# Editing a minibinder against a Katanobacteria methyltransferase

Target methyltransferase: MNIIWVNKTREDLAQEFSGIGVEIGVEQGVFSEIICQNKNVQKLYSIDAWKSHREYRDHTHQQKLDKFYELSKIRLSPYDCELVRKFSSEAASDFMDKVLDFVYIDANHDYEHVTEDIEMWLKKVKSGGIISGHDYIRRKGQDKYYAVVQAVNDFVKANKIEELFIYRGEQPASWKFIKP

Starting binder, 64 residues: QYVELRVEGIVFHDNGDDPTVDLPLTLVREDGSTEVVIVTVPRADFDDQAINEAADEVYDAALG

Here is the predicted structure of the unmutated complex.
């Protein structure tokens, strides 16, 4: 396995996308719009539950997420972009295998959920397609996002992926590999 | 101008009381020429984060 660091941002990565893709974790739709502004992208599915993990304790937070969903609808309405208000695992079942050209994963930050997202969405991407995501954290210690580094690196090693690209031009970094 | 940094190999040195790991970091220029910087860390400190930090420090230094 080779790790390749490039001094590029996620906007640069988005310019490498083409065809039909998925973004997991949309929030306000800002990165979805950047993807859709790439003329090589034919269609984007922007997938987010817009649901609080601690919903029973924070109605104000859920209202904020509901507002983010409405903002995303407005922001993305000029583009061929479909908002899918589901959890990642529920949404994955809507897609046939090997139909996507790319995926960008930016939802959960724990080891198990990151691994599950990569496994599920890898199946939906064509051979030669892009598997990518965010939150490749470069800091040491008690950073809760370090699990993304571990999950991505372990997945790439276990599946004999030859090259892992790290887009270090911003913090946190994005990561990418090509589906064999 | 450097366009990428590659981490391609890891070398373990089991030297009794003070084992170490070498991280050979290859900087690649636009013309395809390369430069290798070796970062050595104690075996006890070696993990994926040590790789990331070494790569980040060397790349920042190379970019000036």
């Amino acid at each position: 396995m080779n790790i390749i660091w490039v001094n590029k941002t996620r906007e640069d990565l988005a310019q490498e996308f083409s065809g039909i893709g998925v973004e997991i974790g949309v929030e306000q739709g800002v990165f979805s719009e950047i993807i859709c502004q790439n003329k090589n992208v034919q269609k984007l599915y922007s997938i987010d539950a817009w649901k609080s993990h601690r919903e029973y304790r924070d109605h104000t937070h859920q209202q904020k997420l509901d507002k983010f969903y409405e903002l995303s609808k407005i922001r993305l309405s000029p583009y061929d972009c479909e908002l899918v208000r589901k959890f990642s695992s529920e949404a994955a079942s809507d897609f046939m295998d090997k139909v996507l050209d790319f995926v960008y994963i930016d939802a959960n930050h724990d080891y198990e959920h990151v691994t599950e997202d990569i496994e599920m969405w890898l199946k939906k991407v064509k051979s030669g397609g892009i598997i990518s995501g965010h939150d490749y954290i470069r800091r040491k210690g008690q950073d809760k996002y370090y699990a993304v580094v571990q999950a991505v690196n372990d997945f790439v090693k276990a599946n004999k992926i030859e090259e892992l690209f790290i887009y270090r031009g911003e913090q946190p970094a994005s990561w990418k590999f090509i589906k064999p | 101008q450097y366009v990428e940094l590659r981490v391609e190999g890891i070398v373990f040195h089991d030297n009794g009381d003070d084992p170490t790991v070498d991280l050979p970091l290859t900087l690649v220029r636009e013309d395809g020429s390369t430069e290798v910087v070796i970062v050595t860390v104690p075996r006890a400190d070696f993990d994926d984060q040590a790789i990331n930090e070494a790569a980040d420090e060397v790349y920042d230094a190379a970019l000036g």

The site combines the target's N-terminal strand, around I3 to W5, with a region running from Y136 to R168. The binder's first strand pairs with that target strand, while its helix lies across both areas. All structures here are modelled, and all effects on binding are predicted from them rather than measured. Residues belong to the binder unless marked as the target's.

## Round 1: L to I at position 5, N to S at position 52

Problem: Say whether these edits are predicted to hurt or help binding.

Solution: They hurt the prediction badly, and are dropped. Strand residue L5 pairs its backbone with target W5 and rests against it, while helix residue N52 only grazes the site. Isoleucine branches nearer the backbone and may fit differently, but the variant has no reliable pose in which to check.

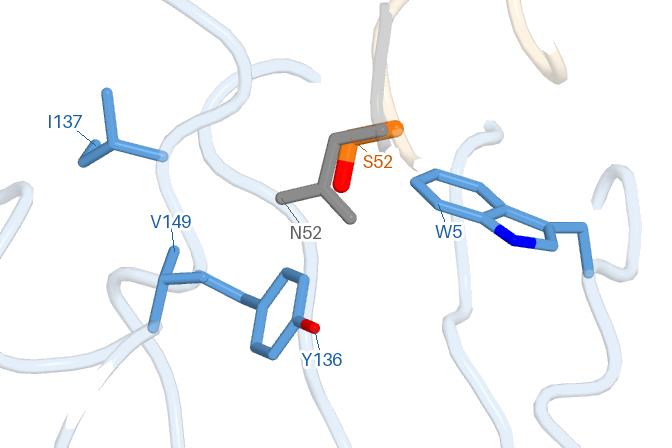
N to S at position 52 near target W5 and Y136, overlaid on the earlier pose, with the old side chain gray, the new one orange and the target blue. In every panel, a dashed line is a polar contact in that particular model; the text goes by what most predictions agree on, which may be fewer bonds.

## Round 2: E to W at position 4, E to Y at position 8

Problem: Does this version have improved predicted binding?

Solution: No, it declines steeply, so both glutamates stay. E4 in the strand leans on target I4, and E8 in the following loop on target N2. Two bulky aromatics might crowd this pairing, though the model cannot place the variant with confidence.

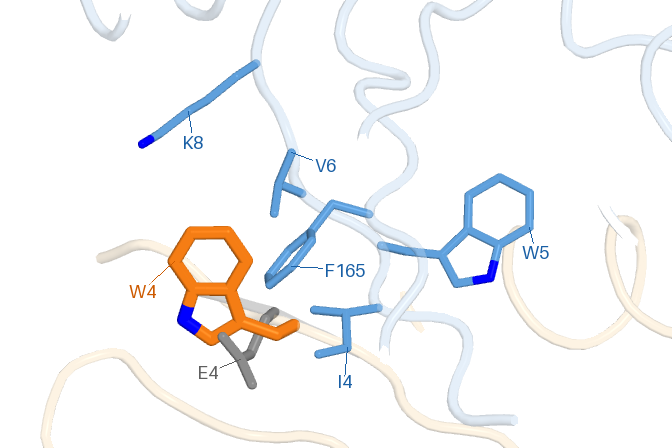
E to W at position 4, with target I4, W5 and V6.

## Round 3: R to N at position 6, Q to A at position 49

Problem: Is this variant modelled as stronger or weaker than the best design so far?

Solution: Much weaker, and it is discarded. R6 touches target I4 and forms a salt bridge with target E163; Q49, in the helix, meets target R139, K140 and Y146. Both replacements are shorter, but without a trustworthy pose neither can be singled out.

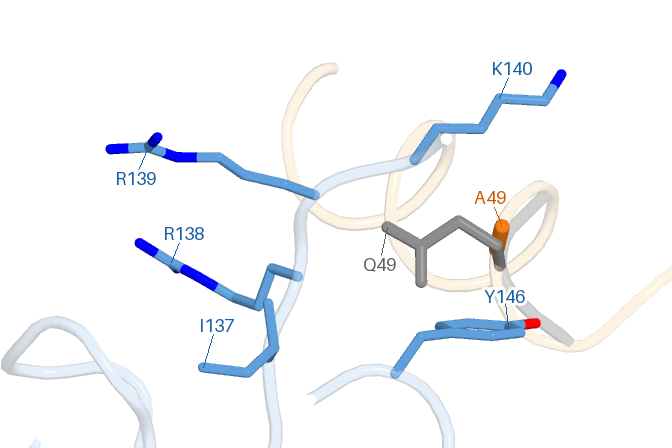
Q to A at position 49 near target R139, K140 and Y146, overlaid on the earlier pose.

## Round 4: V to T at position 3, D to L at position 47, D to T at position 48

Problem: Should I expect these edits to boost binding?

Solution: No, expect a large decline, so none is kept. V3 only brushes the target strand, and loop residue D47 has no lasting contact. D48 sits against target N153, attracted by target K157 but close to the like-charged target D154. Threonine removes the attraction along with the repulsion, and no convincing complex emerges.

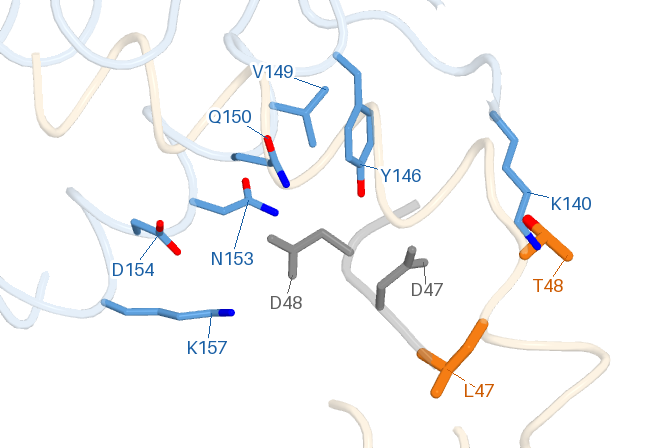
D to L at position 47 and D to T at position 48 near target N153, D154 and K157, overlaid on the earlier pose.

## Round 5: Q to I at position 49, N to W at position 52

Problem: What do these edits do to predicted binding?

Solution: They weaken it and are set aside. Q49 lies along the target's R139 loop, and N52 faintly contacts target W5, Y136, I137 and V149. That greasy neighbourhood might seem to invite hydrophobic residues, but this pair may be too bulky; its placement is uncertain.

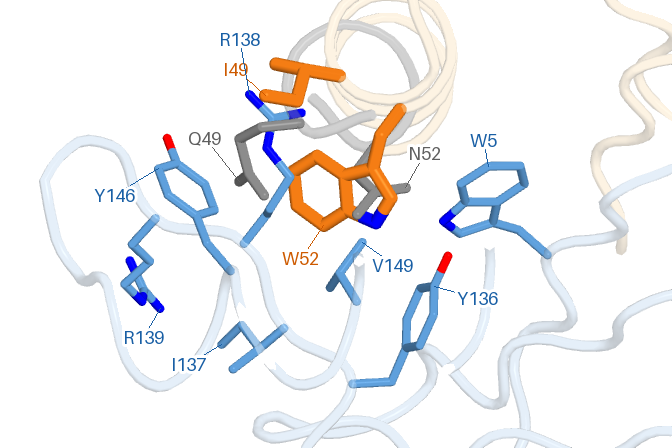
Q to I at position 49 and N to W at position 52, with target W5, Y136 and Y146.

## Round 6: L to Y at position 5, V to I at position 7

Problem: I wonder whether these edits make a weaker binder in the model, or a stronger one?

Solution: A far weaker one, so the start stands. L5 and V7 hydrogen-bond to the backbones of target W5 and I3 respectively, and both touch target W5. Enlarging both may crowd that ring, although no dependable pose confirms it.

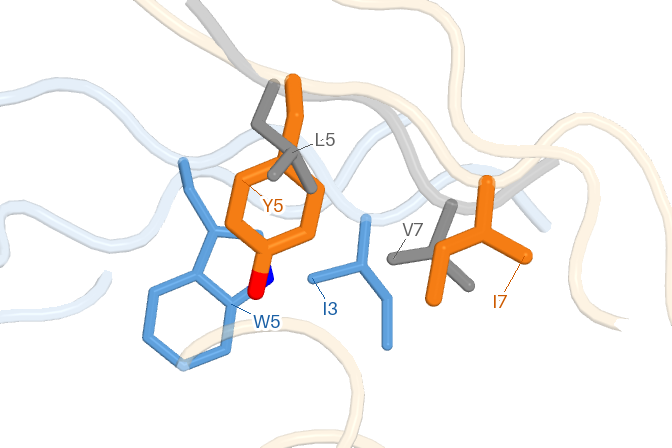
L to Y at position 5 and V to I at position 7 near target I3 and W5, overlaid on the earlier pose.

## Round 7: E to Y at position 8, N to D at position 52

Problem: Say whether this pair should help or hurt binding.

Solution: It is predicted to hurt greatly, and is dropped. E8, beside target N2, again becomes aromatic, and the complex again fails to settle. Aspartate at 52 also brings charge toward target W5 and V149, where burying it could be costly.

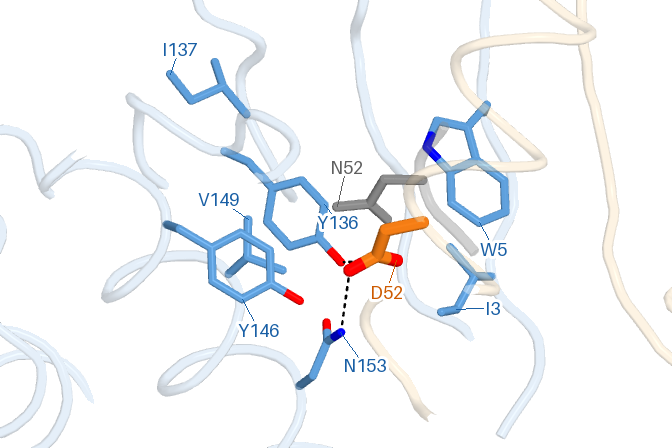
N to D at position 52, with target W5, Y136 and V149.

## Round 8: E to R at position 4, Q to G at position 49

Problem: Compared with the best design so far, has computed binding improved?

Solution: Yes, it has, and both edits carry forward. R4 touches target I4, as E4 did. G49 gives up glutamine's contacts but hydrogen-bonds to target Y146 through its own backbone. I51 now meets target W5, and N52 hydrogen-bonds to that residue and rests on target Y136, although R6 loses its salt bridge. Removing a side chain plausibly lets the helix sit closer, but the arginine may contribute too.

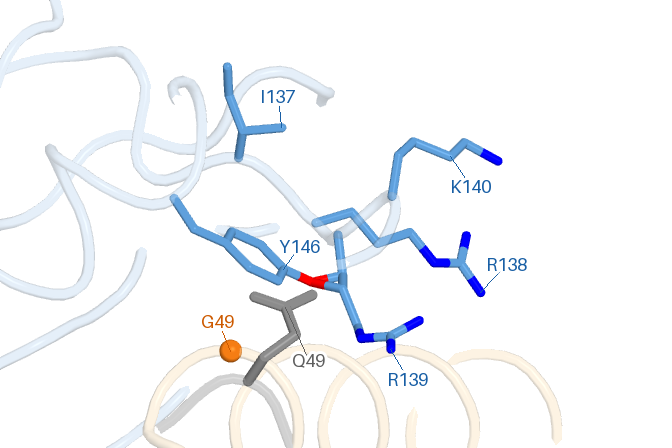
Q to G at position 49, with target R139, K140 and Y146.

## Round 9: R to Y at position 6, D to R at position 47

Problem: Is this variant expected to bind more strongly or more weakly?

Solution: Far more weakly, so it is discarded. R6 now only skims target I3 and W5, and D47 has no persistent partner. The variant cannot be placed reliably, and such sparse contacts do not explain why.

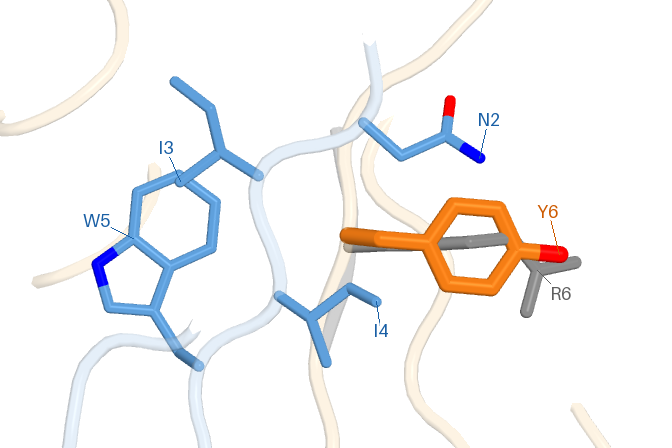
R to Y at position 6, with target I3, I4 and W5.

## Round 10: N to H at position 52, E to A at position 57

Problem: Should I expect a boost in binding from these edits?

Solution: Yes, a boost is predicted, and both are kept. H52 retains the hydrogen bond to target W5 and now also rests against it, alongside target Y136. It bonds to the target backbone at Y136 instead of I137 and R138. A small polar ring seems suited to this aromatic spot, though the edit is not tested alone. Alanine at 57 loses only a faint touch on target R138. Elsewhere, E53 gains a salt bridge to target R138 and D56 a hydrogen bond to target Q171, while D48 loses its bridge to target K157.

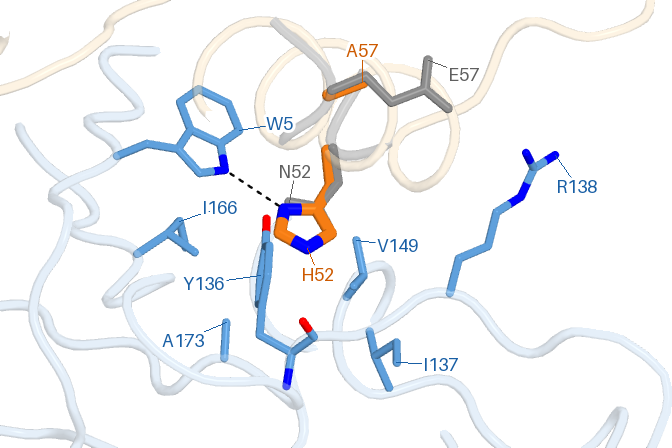
N to H at position 52 and E to A at position 57, with target W5, Y136 and R138.

## Round 11: G to Q at position 49, H to N at position 52

Problem: What does restoring these starting residues do to modelled binding?

Solution: It weakens it sharply, so G49 and H52 stay. Glutamine adds bulk where glycine just grazes target R138 and V149, and asparagine removes the ring lying against target W5 and Y136. With no credible pose, their shares of the loss are unclear.

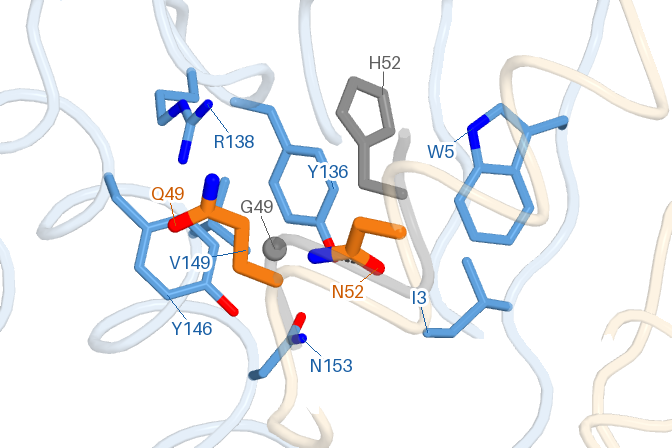
G to Q at position 49 and H to N at position 52, with target W5, Y136 and R138.

## Round 12: G to Q at position 49, A to E at position 57

Problem: Might you tell me which way these edits move predicted binding?

Solution: They make it weaker, and neither is kept. Q49 reaches target R139 and K140, hydrogen-bonding to the latter's backbone, and D48 regains its salt bridge. However, H52 loses its bond to the backbone of target Y136, and D48 its bond to target Q150. Position 57 has no steady contact either way, suggesting that glutamine shifts the helix unfavorably despite its added contacts.

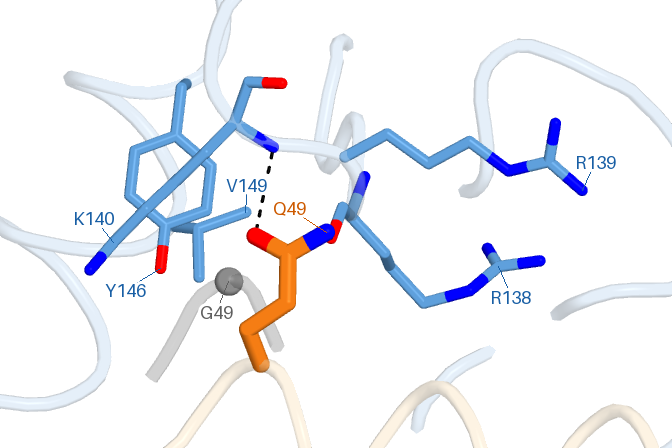
G to Q at position 49, with target R139, K140 and Y146.

## Round 13: L to I at position 27, G to Q at position 49, H to N at position 52

Problem: Say whether these three edits hurt or help in the model.

Solution: They hurt severely, and all are dropped. L27, in the third strand, has no regular target contact. Isoleucine there does not rescue the two reversions from round 11, and the pose is again unresolved.

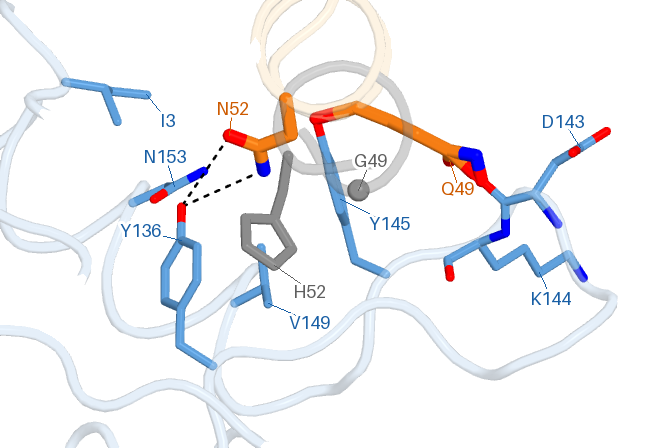
G to Q at position 49 and H to N at position 52, with target Y136, V149 and N153.

## Round 14: G to L at position 49, D to K at position 60

Problem: Has predicted binding improved in this version?

Solution: No, it has fallen a long way, so the version is discarded. Leucine adds bulk near target R138 and V149. Lysine replaces the helix aspartate that forms a salt bridge with target R168, putting positive charge opposite positive charge. Either could explain the lack of a reliable pose.

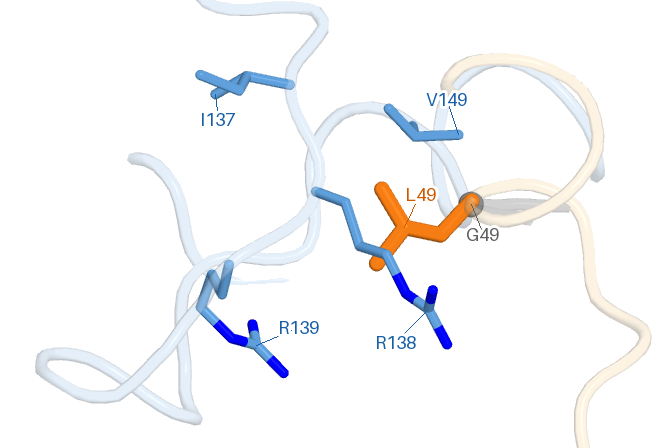
G to L at position 49 near target R138 and V149, overlaid on the earlier pose.

## Round 15: R to N at position 6, A to E at position 57, L to M at position 63

Problem: Is this variant computed to be stronger or weaker than the best design so far?

Solution: Much stronger, and all three edits carry forward. The edited residues themselves do little: N6 brushes target M1 and N2 rather than I3 to W5, E57 has no steady partner, and M63 loses leucine's faint contacts with target N7 and R168. The strand, however, slides by two residues. V3 replaces L5 in pairing with target W5, and Y2 meets target I4, while V7 and H52 no longer rest on target W5. This new alignment may explain the gain, but no single edit can be credited. N6 also appears in round 3's poor variant, so context seems to matter.

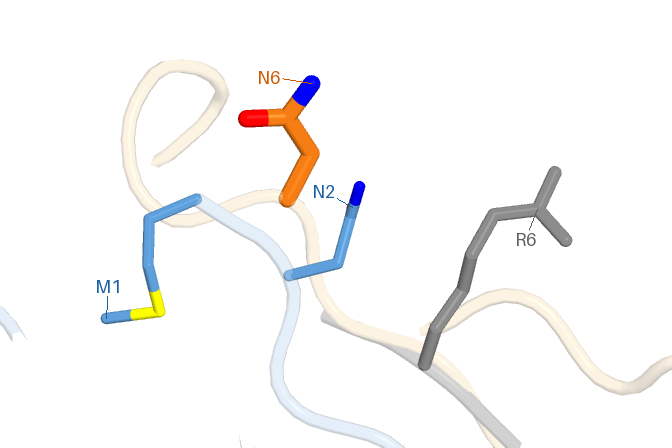
R to N at position 6 near target M1 and N2, with the old binder overlaid on the new pose.

## Round 16: E to M at position 8, D to Y at position 48

Problem: Should I expect these edits to boost binding?

Solution: No, expect a decline, so neither is kept. M8 loses glutamate's hydrogen bond to the backbone of target M1. Y48 removes the repulsion with target D154, hydrogen-bonds to it instead, and lies against target V149, Q150 and N153, though the hydrogen bond to the last disappears. L25 and H52 also gain contact with target W5. The lost polar bonds may outweigh the extra packing.

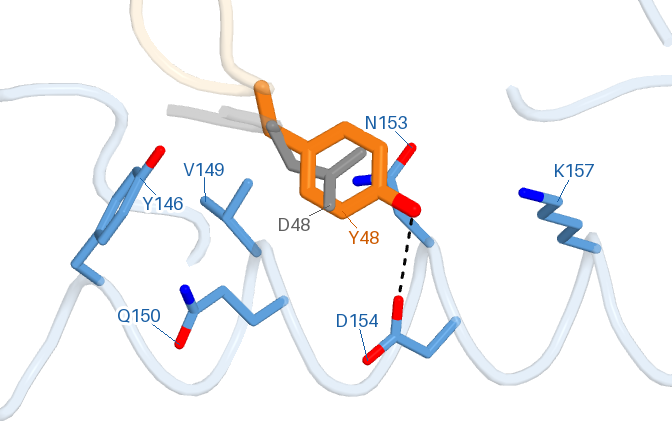
D to Y at position 48, with target Q150, N153 and D154.

## What this target wants from a binder

The best design overall comes from round 15, with a confidently modelled interface and far better predicted binding than the start. It carries R4, N6, G49, H52 and M63.

Final binder: QYVRLNVEGIVFHDNGDDPTVDLPLTLVREDGSTEVVIVTVPRADFDDGAIHEAADEVYDAAMG

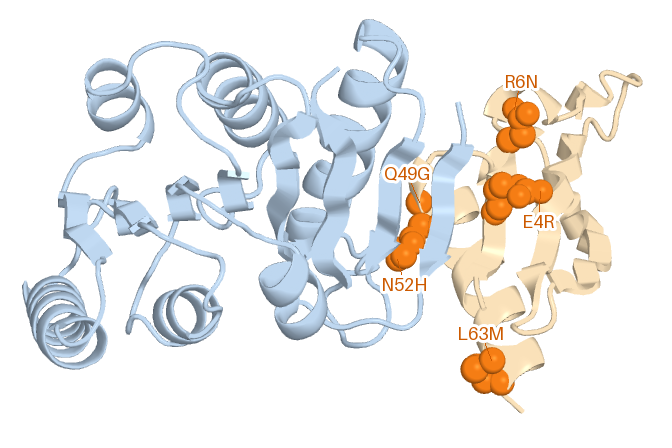
The whole final complex, with the target pale blue, the binder pale orange and side chains that differ from the start as orange spheres.

The predictions favor a strand with modest hydrophobic side chains, in which V3, L5 and V7 pair with the backbones of target W5, I3 and M1. Target W5 is the hub, surrounded by V3, L5, I51, A55 and Y59. On the helix, the favored combination is glycine at 49 and histidine at 52, which hydrogen-bonds to target W5 and rests on target Y136.

Acidic residues complete the interface: D56 and D60 form salt bridges with target R168, while E8, D47 and D48 hydrogen-bond to target M1, Y146 and N153 respectively.

The predictions lean against enlarging 5 and 7, replacing the acids at 8 or 48, restoring a side chain at 49, and putting positive charge at 60. Every round combines edits, so these preferences are inferences rather than effects of isolated changes.